# Substitutions in a minibinder against endo-1,4-beta-xylanase Z

The starting design was a 94-residue minibinder of strands and helices, with no reliably predicted position on its target, endo-1,4-beta-xylanase Z from the PVC group (possibly just one domain of it).

Target sequence: MSLVIRKWNPLLAASLGLLVVVGSACGQRAMAQSPEAPAAESERAENNARPARPARRGGFGGPVELGPDDKQHYPDPASDILEVRDDIPHGKLEMIEYESKTVGTVRKMNVYTPPGYSTDEKYPVLYLLHGIGGDETEWNRFAKPNVMLDNLIADGKAVPMIIVMPNGRAQKNDRAEGNVYQAAPAFARFEADLLEDVIPTIESRYSVNTDREQRAIAGLSMGGGQSLNFGLTHLDTFAWVGGFSSAPNTKPVEELMPNPEQAKKQLKLLWLSCGNKDGLLRISQQVERYMKENDVPHLWNVDSNGHDGTHWRNSLYHFVQLVFQDDTAKPSEPETEAEE

Starting design: GKRKFVFVVEEDEDDPEILIVHIPEVDPDDDPLDTAFKYSSFGTGVRVFIFVVDVDDDNNVKVRLIGTNSDDDEEIEQIEQIVRVIAKFIVKNQ

Computed backbone of the complex, before any changes:
Amino acid sequence: MSLVIRKWNPLLAASLGLLVVVGSACGQRAMAQSPEAPAAESERAENNARPARPARRGGFGGPVELGPDDKQHYPDPASDILEVRDDIPHGKLEMIEYESKTVGTVRKMNVYTPPGYSTDEKYPVLYLLHGIGGDETEWNRFAKPNVMLDNLIADGKAVPMIIVMPNGRAQKNDRAEGNVYQAAPAFARFEADLLEDVIPTIESRYSVNTDREQRAIAGLSMGGGQSLNFGLTHLDTFAWVGGFSSAPNTKPVEELMPNPEQAKKQLKLLWLSCGNKDGLLRISQQVERYMKENDVPHLWNVDSNGHDGTHWRNSLYHFVQLVFQDDTAKPSEPETEAEE
Amino acid sequence: GKRKFVFVVEEDEDDPEILIVHIPEVDPDDDPLDTAFKYSSFGTGVRVFIFVVDVDDDNNVKVRLIGTNSDDDEEIEQIEQIVRVIAKFIVKNQ
Repeated sequence: MSLVIRKWNPLLAASLGLLVVVGSACGQRAMAQSPEAPAAESERAENNARPARPARRGGFGGPVELGPDDKQHYPDPASDILEVRDDIPHGKLEMIEYESKTVGTVRKMNVYTPPGYSTDEKYPVLYLLHGIGGDETEWNRFAKPNVMLDNLIADGKAVPMIIVMPNGRAQKNDRAEGNVYQAAPAFARFEADLLEDVIPTIESRYSVNTDREQRAIAGLSMGGGQSLNFGLTHLDTFAWVGGFSSAPNTKPVEELMPNPEQAKKQLKLLWLSCGNKDGLLRISQQVERYMKENDVPHLWNVDSNGHDGTHWRNSLYHFVQLVFQDDTAKPSEPETEAEE
Repeated sequence: GKRKFVFVVEEDEDDPEILIVHIPEVDPDDDPLDTAFKYSSFGTGVRVFIFVVDVDDDNNVKVRLIGTNSDDDEEIEQIEQIVRVIAKFIVKNQ
């Protein structure tokens, strides 16, 4: 059900029942001191303020506008990608603690190490970021990255890597409680926590290759915005960047990439994805258009999902097969569809 | 009648004095934030306000803000009272 109304002052406003009475009653405007003359005005003014967005299918508000390249270039994964396989080696998923100088507290992050992890090798690292309502465990809810990676590595489809799933809500209370959108500044502050606390902790505790070409960042929703913001403005640190259903915290394109010619030299992969039923699609479309207009190599995938775990799981599935490879990015190439 | 509602309230993108109030069908197993993400225009510059409404056995309405991109406490309170009025009307007439 959807209603179009005008704001009113609750100290002077009548109840909704009084609004209906005023709409039916003759003449007395004292009861209509609330802005409820607009109840009738809302109906007649619907051309300007109407729910021009009656279709709430899979999205955040208005209709999804699709261009010719806003289509599925990467096929949906097989239905068994999260099935535990007993006949293969398994990695390890562990929750660890670290001291955050940025936040001033002990914080948690969930760390996957690949099958056969040994301090005799140095591994690439993916930093994988959650959304506004999530925490260090959100990715496991719908993607089970440990199971996905164990299977892909066993099939020779992904490079053995460490995956770090930190908490992107860099504030003292980092739980998703109350009005979660009040934590938006903490999602921005996470930049410092990531660079100054999370990455140094991981590189000191695990056998990590610290080269920029061995460090990837990706995320969903607010974590998608974080990944674009932090990844594209720190290309001396990250070479592989993925944004899945990127949220409103995504910076304007001129701030994300003020020097596209320099970014072309530094980027190994830029993955952008969003569902065509996701009301946030416009944000990813704006980033994709900027990359296309500046000839920045990127991958673009618009599937039929909404703002949901299926889209994010599918995006991760493709992203982890592409990262840390020698030659990964061909925009709009359908080869992965033909081979899967 | 229904005992739980999710309200997704958006300001109109051309006139912030106009509200678009969405009251989606709620799956009792769904997280209210996941429901709100399906029905909100976050990232368009539009102010969005997300409330859960619980109705007790005496038909009293309890309204709780669960998300907004507004930092204006007076605006939040104004929208909450509007939601409360609409919710009471729905409960009385269901």

All structures and effects on binding described here were computed, and none was measured at the bench. Each variant was built from and compared with the template, meaning the best design up to that point.

## 1. Positions 12 and 41

The substitutions were D to E at position 12 and S to H at position 41, both in binder loops with no assignable contacts. Carrying them, the variant was predicted to bind no differently from the template. It still lacked a dependable pose, and neither was kept.

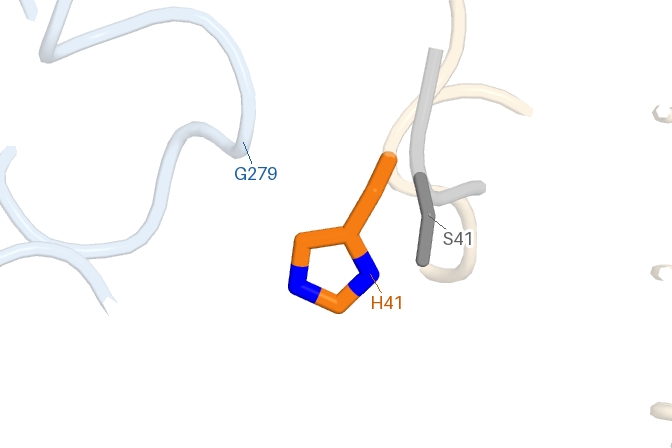
S to H at position 41 near target G279, with the old binder overlaid on the new pose (old side chain gray, new orange, target residues blue). Only one of the repeated predictions is pictured each time, with dashes for its possible hydrogen bonds; the text goes by what most predictions agree on, which may be fewer bonds.

## 2. Position 20

I to P at position 20 changed a residue in the binder's second strand whose target partners were unknown. The resulting binder was modelled as looser than the template and was dropped. No trustworthy pose emerged, but proline lacks a backbone NH and may have disturbed strand pairing.

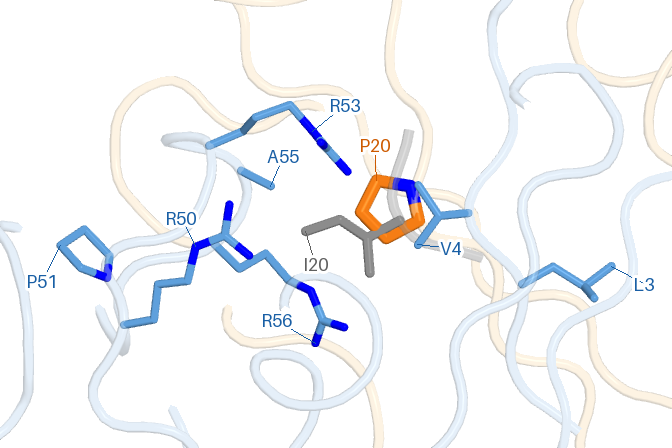
I to P at position 20, with target residues including L3, V4 and R53.

## 3. Position 38

K to Q at position 38 fell in the binder's first helix, where the lysine had no defined contacts. In silico, affinity improved, and this variant became the template. The binder now had a credible pose, with Q38 against target G306 and H307. A shorter, neutral side chain may have suited that loop better.

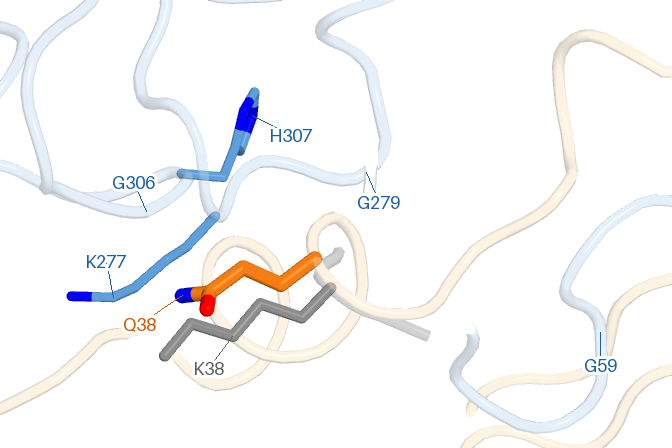
K to Q at position 38, with target K277, G279, G306 and H307.

## 4. Positions 31 and 82

This variant combined D to N at position 31 with I to Q at position 82. Binder D31, in a loop, had sat near the similarly charged target E138, while I82, in the second helix, had rested on target W8. With both substitutions, the binder was expected to be stronger, and it became the template.

The pose shifted. N31 hydrogen-bonded to target E138 and the G133 backbone. Q82 lay against target I5, K7 and W8 and bonded to the R6 and W8 backbones. Binder D30 also gained bonds to target R141 and G309. Charge relief and added hydrogen bonding were both plausible causes, which this variant could not separate.

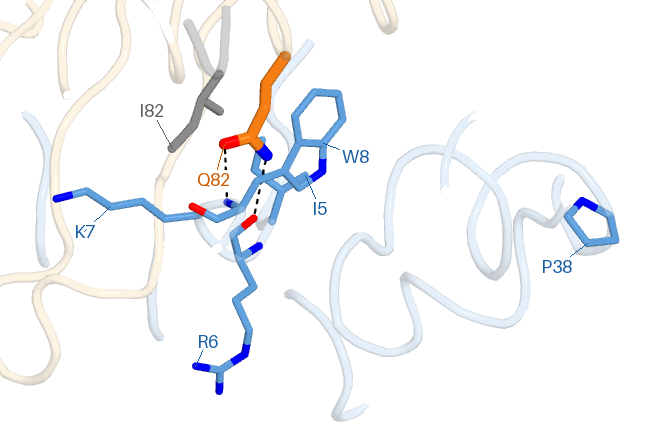
I to Q at position 82, with target I5, R6, K7 and W8.

## 5. Position 30

D to H at position 30 replaced a loop residue bonded to target R141 through its own backbone and to the target G309 backbone through its side chain. The result was a far looser predicted binder, and it was discarded.

H30 leaned on target W312 without either bond, and neighbouring binder D29 lost its bond to R141. The small carboxylate had probably anchored this loop in a way the bulkier ring could not.

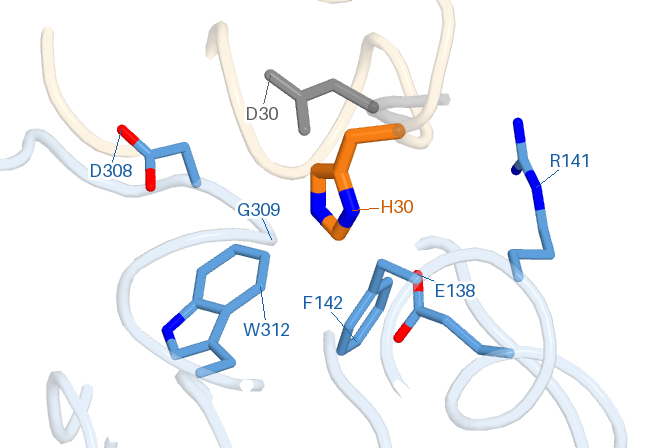
D to H at position 30, with target R141, G309 and W312.

## 6. Positions 20 and 40

I to H at position 20 came with S to V at position 40. The strand isoleucine had only grazed target L3, and the loop serine target F60 and Y181. Computed affinity was on par with the template, which stayed.

In a shifted pose, H20 met target F60 and V40 met target Y181, while binder F42 left that tyrosine. Gains and losses may have cancelled.

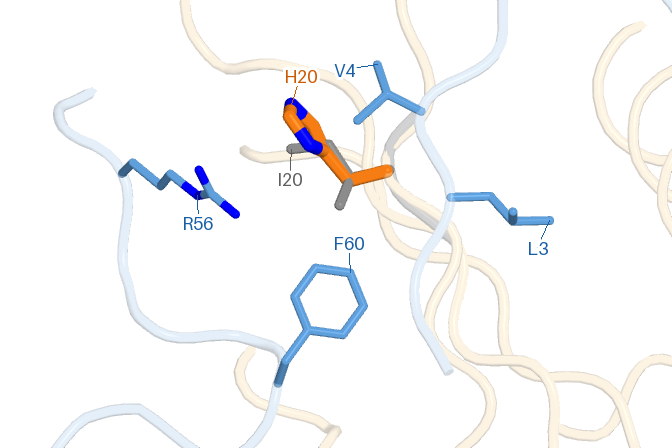
I to H at position 20, with target L3 and F60 and the old binder overlaid on the new pose.

## 7. Positions 30 and 82

The substitutions were D to E at position 30 and Q to K at position 82. D30 had bonded to target R141 and G309, and Q82 had engaged target I5 through W8. Carrying the pair, the binder was predicted to be weaker, so the template stood.

The binder moved, leaving E30 against target D308 without the aspartate's bonds. K82 bonded to the target K7 backbone and touched target L12. Keeping the charge at position 30 apparently did not preserve the loop's fit, although either substitution could have caused the decline.

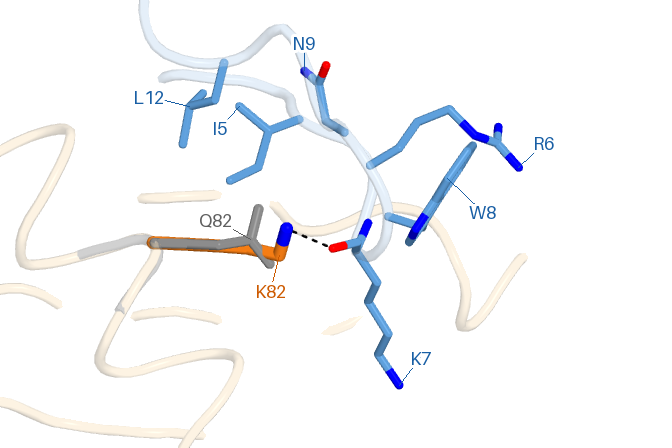
Q to K at position 82, with target K7, W8 and L12 and the old binder overlaid on the new pose.

## 8. Position 67

G to S at position 67 added a side chain in the fourth strand, where glycine had just brushed target G178. The resulting binder was modelled as tighter and became the template.

S67 hydrogen-bonded to the backbones of target G178 and V180 and nestled against V180. A small hydroxyl likely suited the exposed backbone of this loop, outweighing a lost salt bridge between binder E13 and target R57.

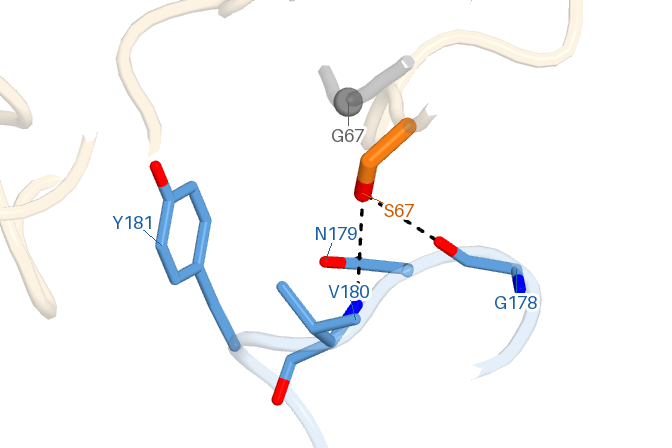
G to S at position 67, with target G178, N179, V180 and Y181.

## 9. Position 89

F to I at position 89 altered a second-helix residue with no persistent target contact. In silico, affinity matched the template's, and the substitution was not kept. I89 found no lasting partner either, which probably explained the tolerance.

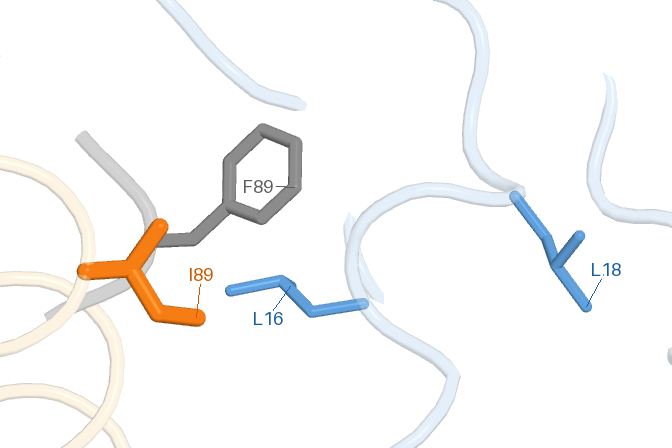
F to I at position 89, with target L16 and L18.

## 10. Position 31

N to D at position 31 restored the starting residue. The asparagine had bonded to target E138 and the G133 backbone and rested against target R141. With aspartate, the binder was expected to be far weaker, and N31 stayed.

The variant could no longer be placed reliably. Because the two side chains are nearly the same size, this isolated change pointed to repulsion from target E138 and suggested that N31 had contributed in variant 4.

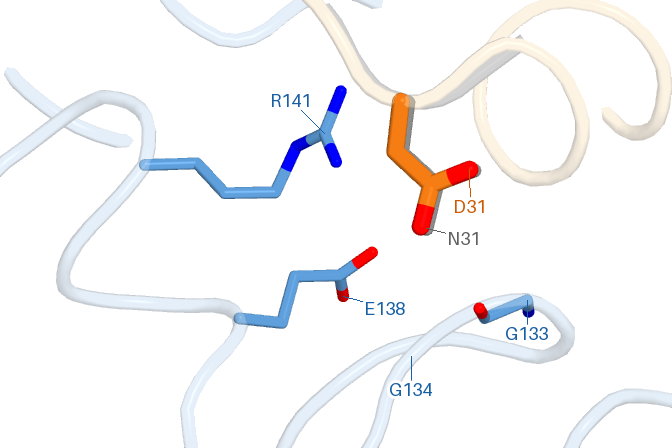
N to D at position 31, with target G133, E138 and R141 and the variant overlaid on the earlier pose.

## 11. Positions 50 and 68

I to M at position 50 was paired with T to D at position 68. I50, in the third strand, had lain against target Y181, and T68, in the fourth, had skimmed target G178 and N179. The resulting binder was predicted to be about as tight as the template, and neither substitution was retained.

Both new residues kept those contacts. Binder N31 lost its bond to target E138, hinting that its neutrality mattered more than that particular bond.

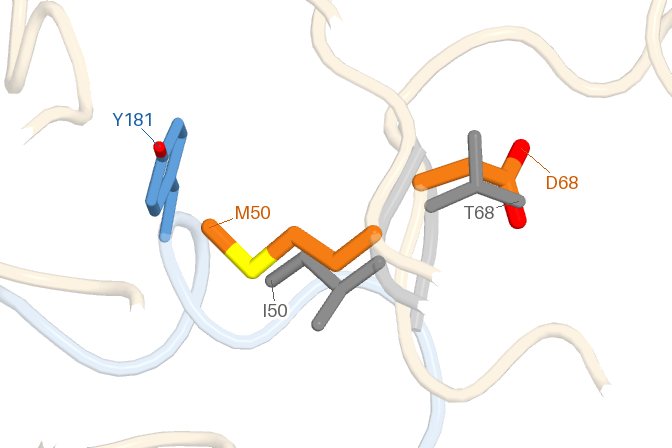
I to M at position 50 and T to D at position 68, with target Y181.

## 12. Positions 35 and 40

This variant had T to V at position 35 and S to V at position 40. T35, in the first helix, had made marginal contact with target H307, while S40 by now touched and hydrogen-bonded to target Y181. Computed affinity improved, making this the template.

V35 remained marginal, and V40 sat against target Y181 without the hydrogen bond. Binder L33 gained packing and a backbone bond to that tyrosine, and binder F42 reached target M222. Better nonpolar packing may have been responsible, but neither valine was tested alone, and V40 had brought no net gain in variant 6.

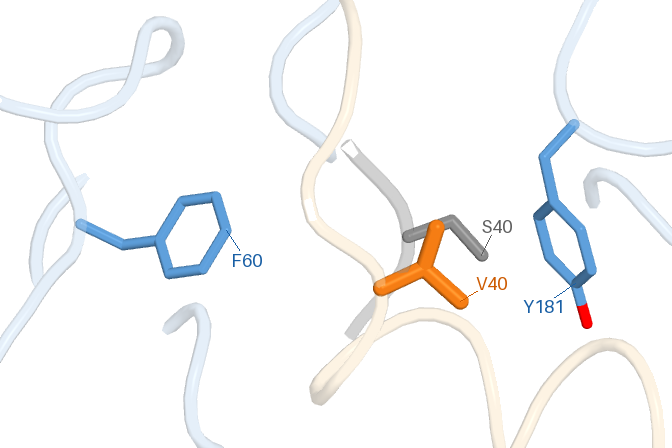
S to V at position 40, with target F60 and Y181.

## 13. Positions 19 and 34

L to F at position 19 accompanied D to S at position 34. L19, in the second strand, had paired backbones with target I5 and touched target K7. D34, in the first helix, had contacted target G131 and W312 and bonded to the target I132 and G133 backbones, close to E138. Carrying both substitutions, the binder was predicted to be far weaker and was set aside.

F19 kept the leucine's contacts, though binder E11 and P16 lost theirs with target K7. S34 bonded to target E138 instead of the loop backbone. Those backbone bonds may have been worth the nearby like charge, but the larger residue at 19 could also have done harm.

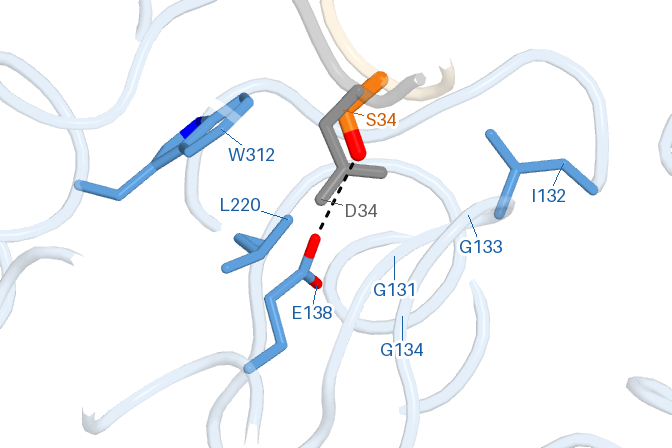
D to S at position 34, with target G131, I132, G133, E138 and W312.

## 14. Positions 31 and 38

N to D at position 31 was combined with Q to R at position 38. N31 had engaged target G133, E138 and R141, while Q38 had touched target H307 and bonded to the target G279 backbone. In silico, affinity declined steeply, and the template was unchanged.

The pose shifted, neither new residue held a stable contact, and binder D29 and D30 lost their bonds to the target. D31 alone had been very damaging in variant 10, so the arginine's share was unclear.

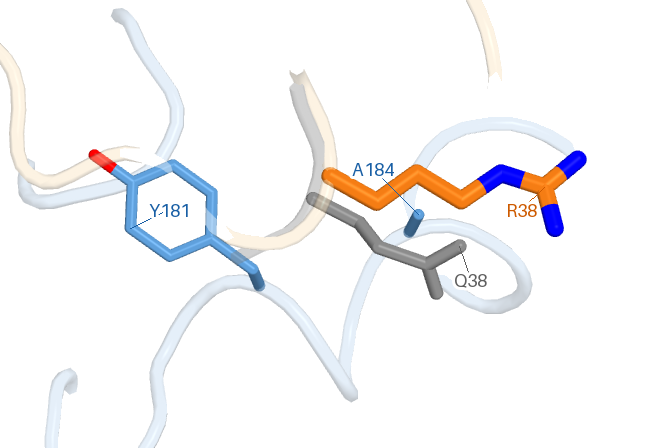
Q to R at position 38, with target Y181 and A184 and the old binder overlaid on the new pose.

## The resulting design and the target's preferences

The best design was variant 12, predicted to bind far better than the start and with a confidently modelled interface. It carried forward N31, V35, Q38, V40, S67 and Q82.

Final design: GKRKFVFVVEEDEDDPEILIVHIPEVDPDDNPLDVAFQYVSFGTGVRVFIFVVDVDDDNNVKVRLISTNSDDDEEIEQIEQQVRVIAKFIVKNQ

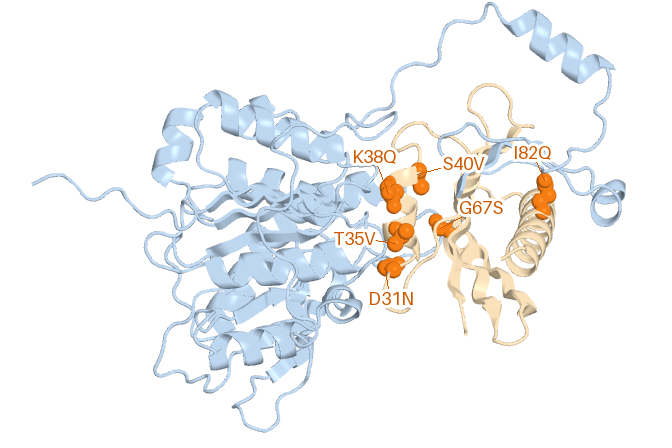
The whole final complex, with the target pale blue, the binder pale orange and side chains that differ from the start as orange spheres.

The predictions most clearly favored a precise polar fit at binder positions 30 and 31: aspartate at 30 to reach the target G309 backbone, and a neutral amide at 31 beside target E138. Single substitutions also supported glutamine over lysine at 38 and serine over glycine at 67, both of which ended up bonded to target backbone. Binder D34 and Q82 made similar bonds, though they were only tested in pairs.

Two other regions carried the modelled interface. Nonpolar binder residues L33, F37, V40, F42 and I50 covered the patch around target Y181, M222 and P248. Binder residues 17 to 23 paired backbones with target M1 through K7, while binder E11 and E75 formed salt bridges with K7.

The predictions favored keeping that packing and pairing intact, and avoiding proline at 20, histidine at 30 and, above all, a negative charge at 31.